Nanobody variants against a VOC domain-containing protein

The target was a VOC domain-containing protein from Actinomycetota.

Target sequence: MAGEPSFFEIGVADPERGRAFYGALFGWTFEPGTTEGGGFALNTGGVPGGIHGGDPGATPYLFFRVDDLDAAAAQVRDLGGTVDEPADESGDSDESAARFGRFRLCRDDQGSPFGLHEPPRSG

Starting nanobody: EVQLVESGGGLVQPGRSLTLSCAASGFAFSESLMGWYRQAPGKQRELVAAIKGGGTLYADSVKGRFTISRDNAKNSIYLQMNSLRPEDTALYYCARNQPKPGRLLVLYWGQGTQVTVSS

The two are predicted to dock like this:
Amino acid sequence: MAGEPSFFEIGVADPERGRAFYGALFGWTFEPGTTEGGGFALNTGGVPGGIHGGDPGATPYLFFRVDDLDAAAAQVRDLGGTVDEPADESGDSDESAARFGRFRLCRDDQGSPFGLHEPPRSG
Amino acid sequence: EVQLVESGGGLVQPGRSLTLSCAASGFAFSESLMGWYRQAPGKQRELVAAIKGGGTLYADSVKGRFTISRDNAKNSIYLQMNSLRPEDTALYYCARNQPKPGRLLVLYWGQGTQVTVSS
């Protein structure tokens, strides 16, 4: 399946405060993110997410599932959108790709932001 | 090709001001999450200020003294640094960030511009 929401990310100033707020509000469970971030992976019982610090926070980031991230990124460009590409492949570290999959931020042909998410492979 | 080019660093006396600039190219600039980071000798890089859309965020050590801003027409972000102190001495980097699960990844760093605050 493709195109369904498959991940979301919340940007806040302080992820510990975010954990307290959303934990109290929704009862989400939290796991540490990567060692460098100080943020958390979120387990909502449905679509998984994350929360990170160092972000002024305007709106959550929403990611939609694709089967092949590189092919989807090419389609976004063909349709008149844009794709934020990392300078090299280190943008998707092996640890992050194994836990969460691969991600790209995009804009549609009118400039609205959205994300692509290729979930991790099982095999 | 993405490029981030910092400028405006220098040697200044305590209590004075500097404005840093970062000219960006090669990506969709408007509304992107960007930030200024600094690295003092022997320290790790730290976030100084971030900007996304109309929102801003500052490290506690610089609140009230530093202001981040953006000019979409010039594809640039700025850091106005007032009331500079010797502890602000550092190499200052412009960065473009991308959220990852539970963290911000810096996709691109600039080359850095040196700010030295001493008598």
């Amino acid at each position: 399946m493709a195109g369904e929401p498959s991940f979301f990310e919340i940007g806040v100033a302080d992820p510990e405060r975010g954990r307290a707020f959303y934990g109290a509000l929704f009862g989400w469970t939290f796991e540490p993110g990567t060692t460098e971030g100080g943020g958390f992976a979120l387990n909502t019982g449905g679509v998984p997410g994350g929360i990170h610090g160092g972000d002024p926070g305007a709106t959550p980031y929403l990611f939609f599932r694709v089967d092949d991230l590189d092919a989807a990124a090419a389609q976004v460009r063909d349709l008149g959108g844009t794709v934020d590409e990392p300078a090299d492949e280190s943008g998707d570290s092996d640890e992050s790709a194994a836990r969460f999959g691969r991600f790209r931020l995009c804009r549609d042909d009118q400039g609205s932001p959205f994300g692509l998410h290729e979930p991790p492979r099982s095999g | 090709e993405v490029q981030l080019v910092e400028s405006g660093g220098g040697l200044v006396q305590p209590g004075r001001s500097l404005t840093l600039s970062c000219a960006a190219s090669g990506f969709a600039f408007s509304e992107s999450l960007m930030g200024w980071y600094r690295q003092a000798p022997g320290k790790q890089r730290e976030l100084v200020a971030a900007i996304k859309g109309g929102g801003t965020l500052y490290a506690d050590s610089v609140k009230g003294r530093f202001t981040i801003s953006r000019d979409n027409a010039k594809n640039s972000i700025y850091l106005q640094m007032n009331s500079l102190r010797p502890e602000d001495t550092a190499l200052y980097y412009c960065a473009r960030n991308q959220p990852k699960p539970g963290r911000l990844l810096v996709l691109y760093w600039g080359q850095g511009t040196q700010v030295t605050v001493s008598s």

All structures and outcomes came from comparing computed models of the complex, and none was measured.

Candidate 1. The swap P99→N replaced a proline in the binder's CDR3 loop that lay against target H52, Y61 and L105. Predicted binding was weaker, and the starting design remained the running best. The candidate could not be placed reliably on the target, so its new contacts were unknown. Proline's nonpolar ring and constrained backbone may both have mattered.

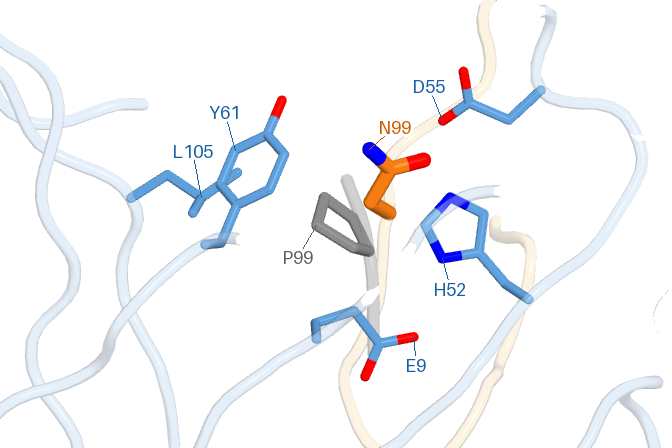
P99→N near target E9, H52, D55, Y61 and L105, with the old side chain gray, the new one orange and target residues blue. Each close-up shows one of several predicted models, with close polar atoms joined by dashes; the discussion ignores those that don't recur across predictions.

Candidate 2. G102→N added a side chain to a CDR3 glycine whose backbone hydrogen-bonded to target E9 and G39. The swap was predicted to be tolerated, without a gain, and was not kept. Asparagine preserved those bonds and touched target G33, G39, F40 and F100, suggesting that the backbone did the useful work here.

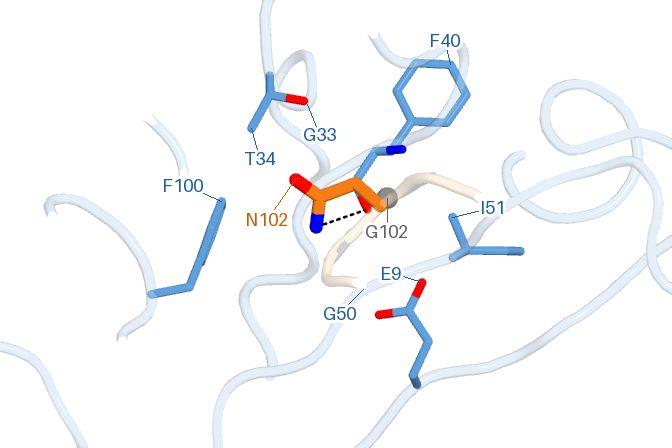
G102→N among target E9, G33, T34, F40 and F100.

Candidate 3. P99→S put a small polar residue where the binder's proline met target H52, Y61 and L105. It was expected to reduce affinity and was dropped. No dependable bound arrangement emerged. Since serine is small, lost packing or loop rigidity seemed likelier than crowding.

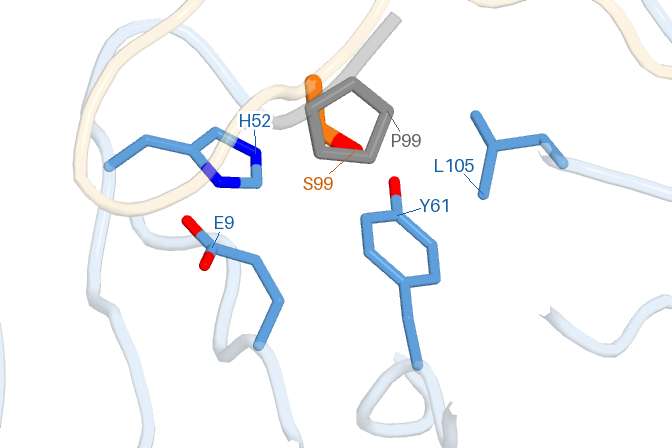
P99→S beside target E9, H52, Y61 and L105.

Candidate 4. In the binder's CDR3, L105→N exchanged a leucine resting on target G91 for a polar residue of similar size. Predicted binding was about the same, so leucine stayed. Asparagine only grazed G91, which implied that this nonpolar contact contributed little.

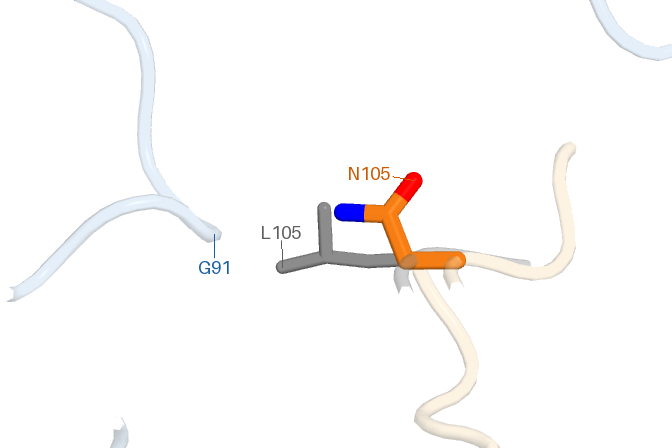
Binder L105→N next to target G91.

Candidate 5. P99→K brought a long, charged side chain to the binder position facing target H52, Y61 and L105. The swap was predicted to be damaging and was set aside. The complex was too uncertain to read contacts from. Asparagine, serine and lysine differ in size and charge, so their shared outcome pointed to the loss of proline itself.

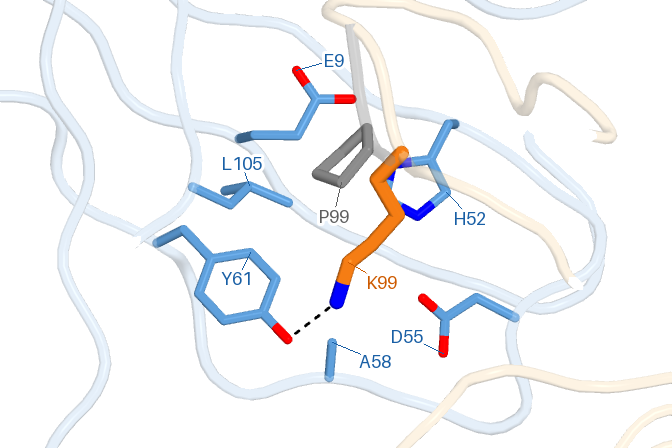
P99→K with target E9, H52, D55, A58, Y61 and L105.

Candidate 6. L57→S shortened a binder CDR2 leucine that covered target A13 and the loop residues G54, D55 and P56. Weaker binding was predicted, leaving the running best unchanged. The binder's position became uncertain. A short hydroxyl side chain probably could not replace leucine's broad nonpolar contact.

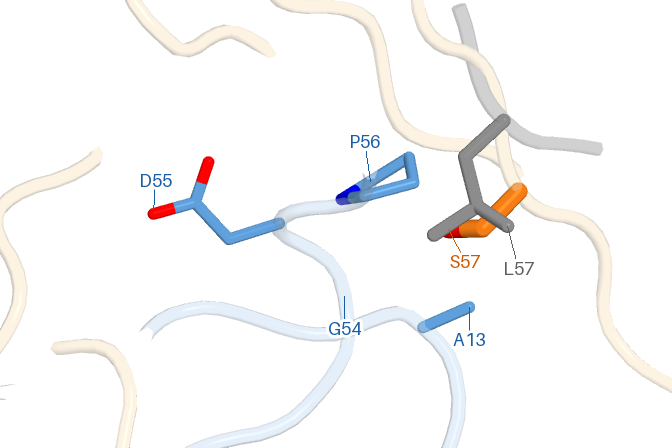
L57→S facing target A13, G54, D55 and P56.

Candidate 7. L57→G removed the same binder side chain from target A13, G54, D55 and P56 altogether. This was expected to reduce affinity and was not retained. There was no trustworthy model of the complex. Glycine may have loosened the backbone, but lost packing would explain the serine result as well.

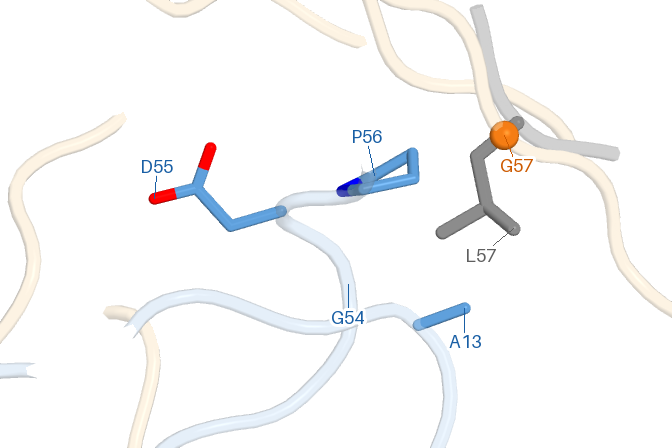
L57→G alongside target A13, G54, D55 and P56.

Candidate 8. P101→V altered a CDR3 proline seated against the target's aromatic F7, F100 and F103. Valine was predicted to be tolerated, with no advantage, and proline remained. The new residue kept the aromatic contacts, reached target A41 and made a backbone hydrogen bond to target T34, while binder L105 lost its contact with target G91. A compact nonpolar side chain appeared sufficient for this patch.

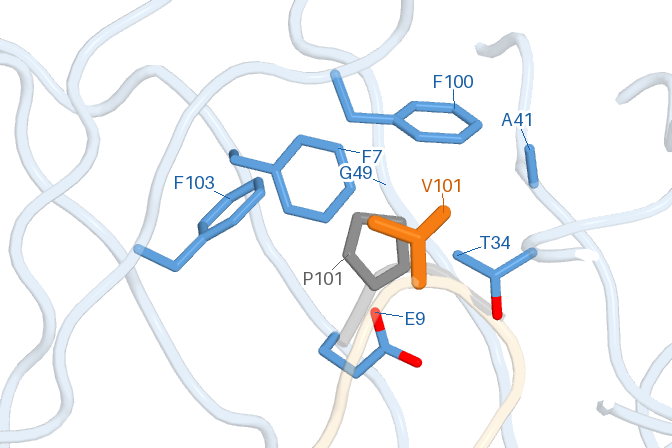
P101→V amid target F7, T34, A41, F100 and F103.

Candidate 9. L33→K placed a charge in CDR1, where leucine lightly brushed target D55, P56 and Y61. Predicted binding was much weaker, and the swap was discarded. No reliable placement was found, and the faint original contacts did not explain so large a loss. One possibility was that lysine's charge became enclosed without pairing well with D55.

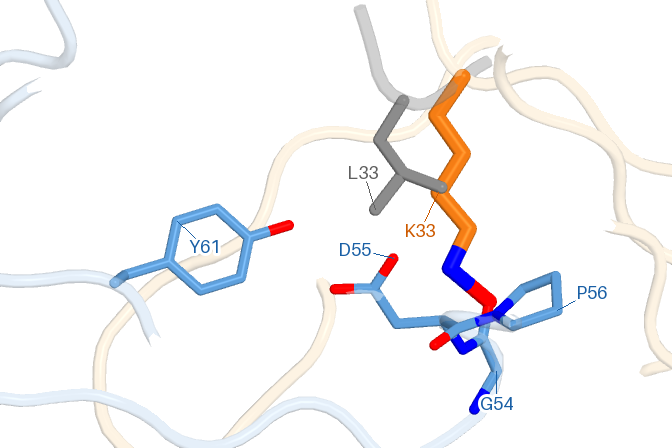
L33→K near target G54, D55, P56 and Y61.

Candidate 10. L107→D made an acidic residue of the CDR3 leucine that leaned on target P86. The swap was predicted to be advantageous, and this candidate became the running best. Aspartate merely skimmed target E85 and A87, but binder R96 gained a hydrogen bond to the backbone of E85. Binder R103 also met target G37, while binder Q98 left target L105. The benefit may therefore have come indirectly, through a resettling of CDR3.

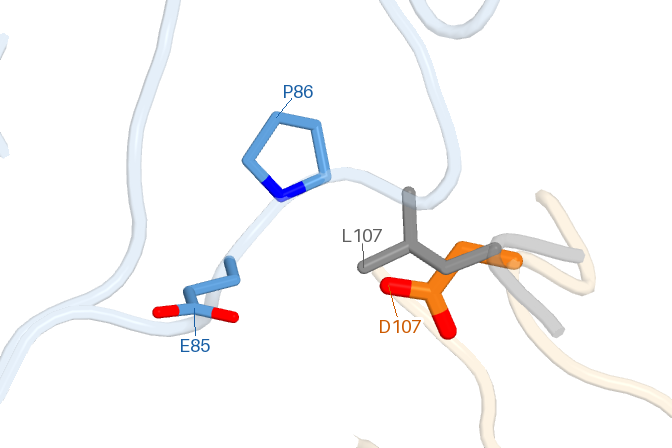
Binder L107→D beside target E85 and P86.

Candidate 11. With D107 carried forward, L57→A trimmed the binder leucine spanning target A13, G54, D55 and P56 to a methyl group. It was expected to reduce affinity sharply and was rejected. The bound structure could not be modelled with confidence. Together with serine and glycine, alanine suggested that this position needed leucine's reach, and that being nonpolar was not enough.

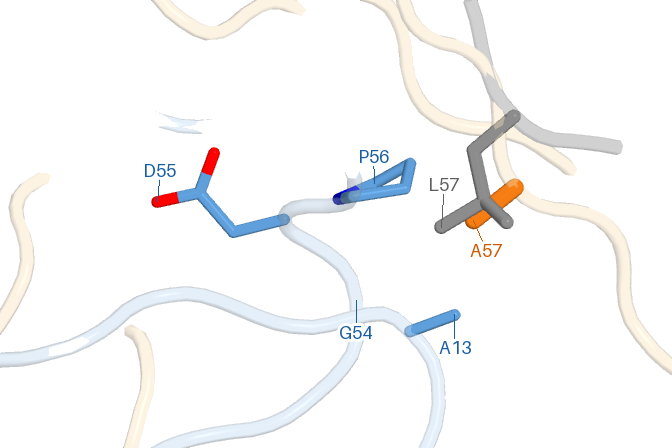
L57→A opposite target A13, G54, D55 and P56.

Candidate 12. K52→R changed a CDR2 lysine that formed a salt bridge with target D55, touched P56 and G57, and hydrogen-bonded to Y61 and the G57 backbone. Predicted binding was stronger, so R52 joined D107 in the running best. Arginine retained the salt bridge and the Y61 bond, lay against target P56, A58 and Y61, and bonded to the backbone of target T59 in place of G57. Its flat guanidinium group probably suited this loop by offering a packing surface and several hydrogen-bond donors with the same charge.

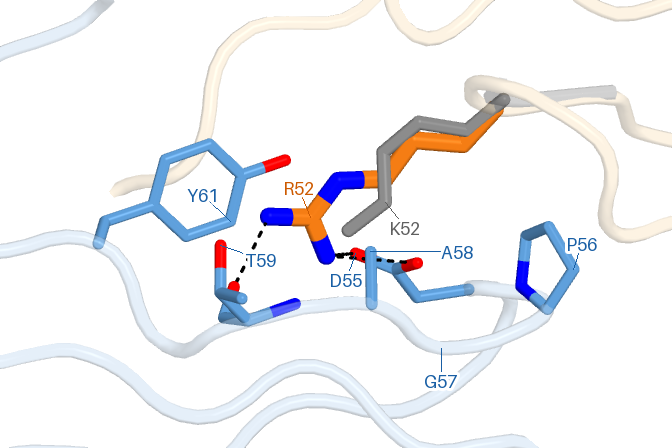
K52→R with target D55, P56, G57, A58, T59 and Y61.

Candidate 13. P101→L enlarged the binder residue nestled against target F7, F100 and F103. The swap was predicted to be severely damaging and went no further. Its contacts could not be established. Because valine had been tolerated, the likely problem was leucine's greater length in a confined space, more than the loss of the proline ring.

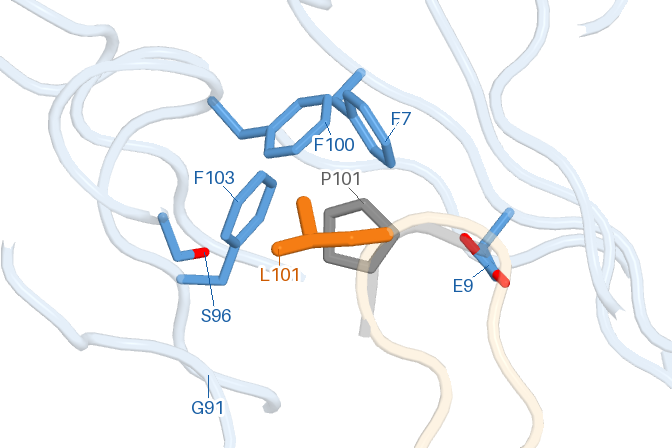
P101→L among target F7, E9, S96, F100 and F103.

Candidate 14. R52→L removed the binder charge paired with target D55, along with the group bonding to target T59 and Y61. Binding was predicted to be weaker, and arginine stayed. Leucine still touched target P56 and A58 but made none of those polar interactions, and binder A28 and S30 lost their hold on target R107. Packing alone apparently could not satisfy this site.

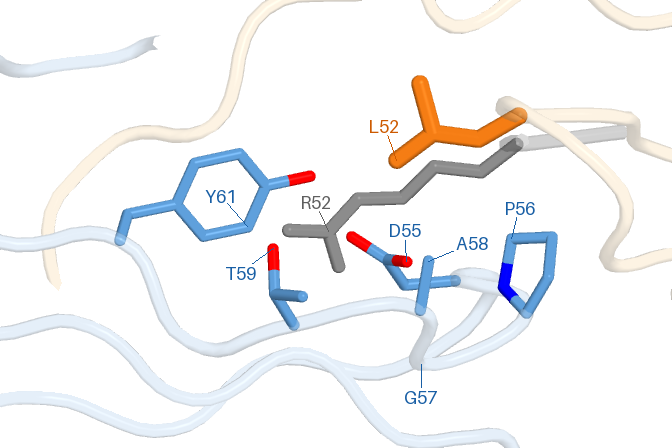
R52→L near target D55, P56, A58, T59 and Y61.

Candidate 15. E31→Y substituted an aromatic ring for a CDR1 glutamate lying against target R107. Affinity was expected to change little, and the swap was not adopted. Tyrosine contacted target P113 instead, while hydrogen bonds appeared from the binder's A28 backbone to target R107 and from binder Q98 to target D84. These gains may simply have offset the lost contact.

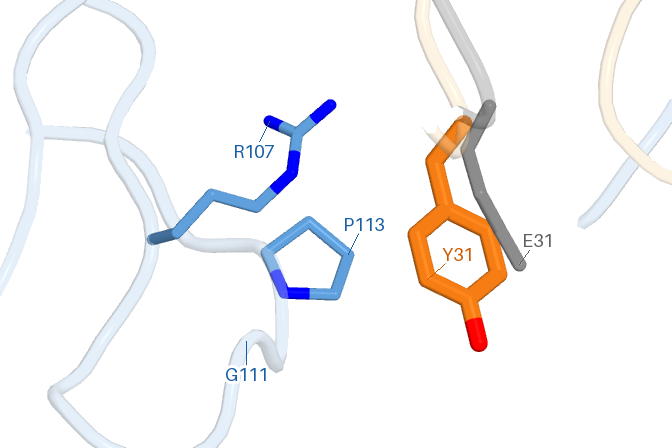
E31→Y beside target R107, G111 and P113.

Candidate 16. A50→V added bulk to a CDR2 alanine that only just reached target G54 and P56. Far weaker binding was predicted, and alanine was kept. Valine settled on target P56, but binder L33 and R52 both lost contact with that proline, and R52 lost its bond to the target's T59 backbone. The branched side chain seemed to displace more useful neighbours.

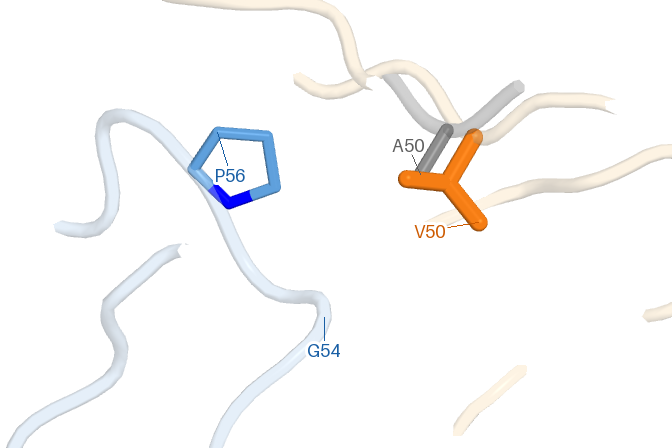
A50→V facing target G54 and P56.

Candidate 17. A28→L lengthened a CDR1 alanine in contact with target R107. The swap was predicted to be neutral, so the running best stood. Leucine touched the same arginine, and binder R96 came against target D84. The position apparently had room for a larger side chain but little use for it.

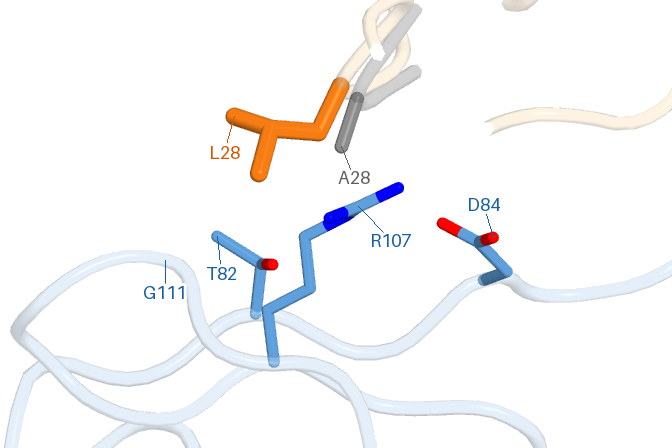
A28→L near target T82, D84, R107 and G111.

Candidate 18. R103→G stripped the side chain from a CDR3 arginine that rested on target T34. This was expected to enhance affinity, and the candidate became the running best. Glycine made only glancing contacts, but the backbone of binder P101 now hydrogen-bonded to target T34, and binder K100 to the backbone of target S90. Binder L33 lost contact with target P56. Less bulk or greater backbone freedom probably let the CDR3 tip fit more closely.

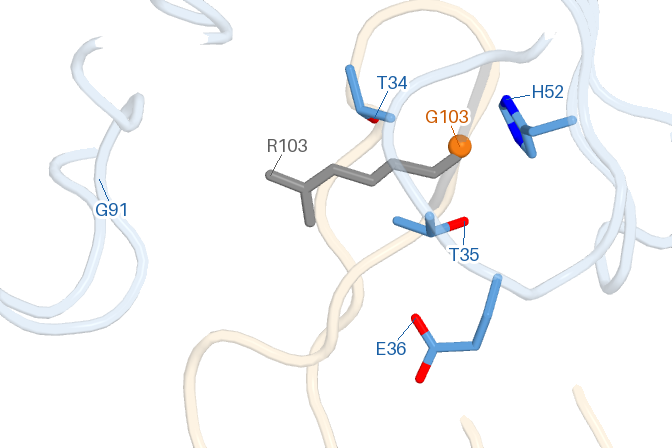
Binder R103→G with target T34, T35, E36, H52 and G91.

The best design overall combined K52→R, R103→G and L107→D. Its predicted binding was far stronger than that of the starting nanobody, and its interface was modelled with confidence.

Final nanobody: EVQLVESGGGLVQPGRSLTLSCAASGFAFSESLMGWYRQAPGKQRELVAAIRGGGTLYADSVKGRFTISRDNAKNSIYLQMNSLRPEDTALYYCARNQPKPGGLLVDYWGQGTQVTVSS

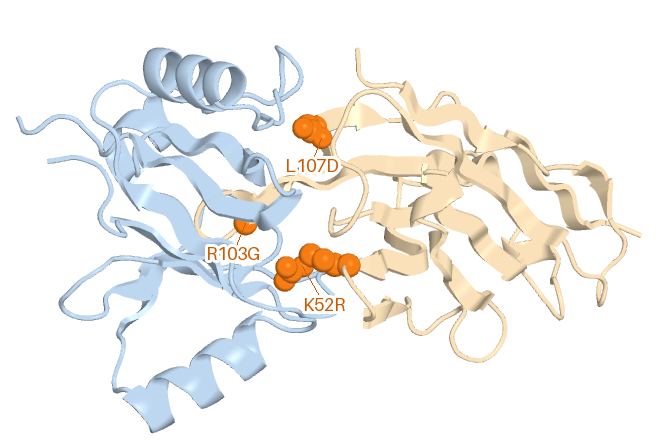
The whole final complex, with the target pale blue, the binder pale orange and the side chains that differ from the start as orange spheres.

Against this target, the predictions favored a binder anchored through CDR2 and CDR3. In CDR2, they favored arginine at position 52, pairing with target D55 and bonding to T59 and Y61, and a full-sized leucine at 57 over target A13 and G54 to P56. In CDR3, they favored proline at 99 against target Y61 and L105, and a compact proline or valine at 101 against target F7, F100 and F103. Glycine at binder 103 and aspartate at 107 were also preferred, probably because they helped other CDR3 residues hydrogen-bond to the target.

The swaps tried at binder 28, 31, 102 and 105 made little predicted difference. The predictions argued against polar replacements at 99, short side chains at 57, lysine at 33 and leucine at 52, and against the added bulk of valine at 50 or leucine at 101.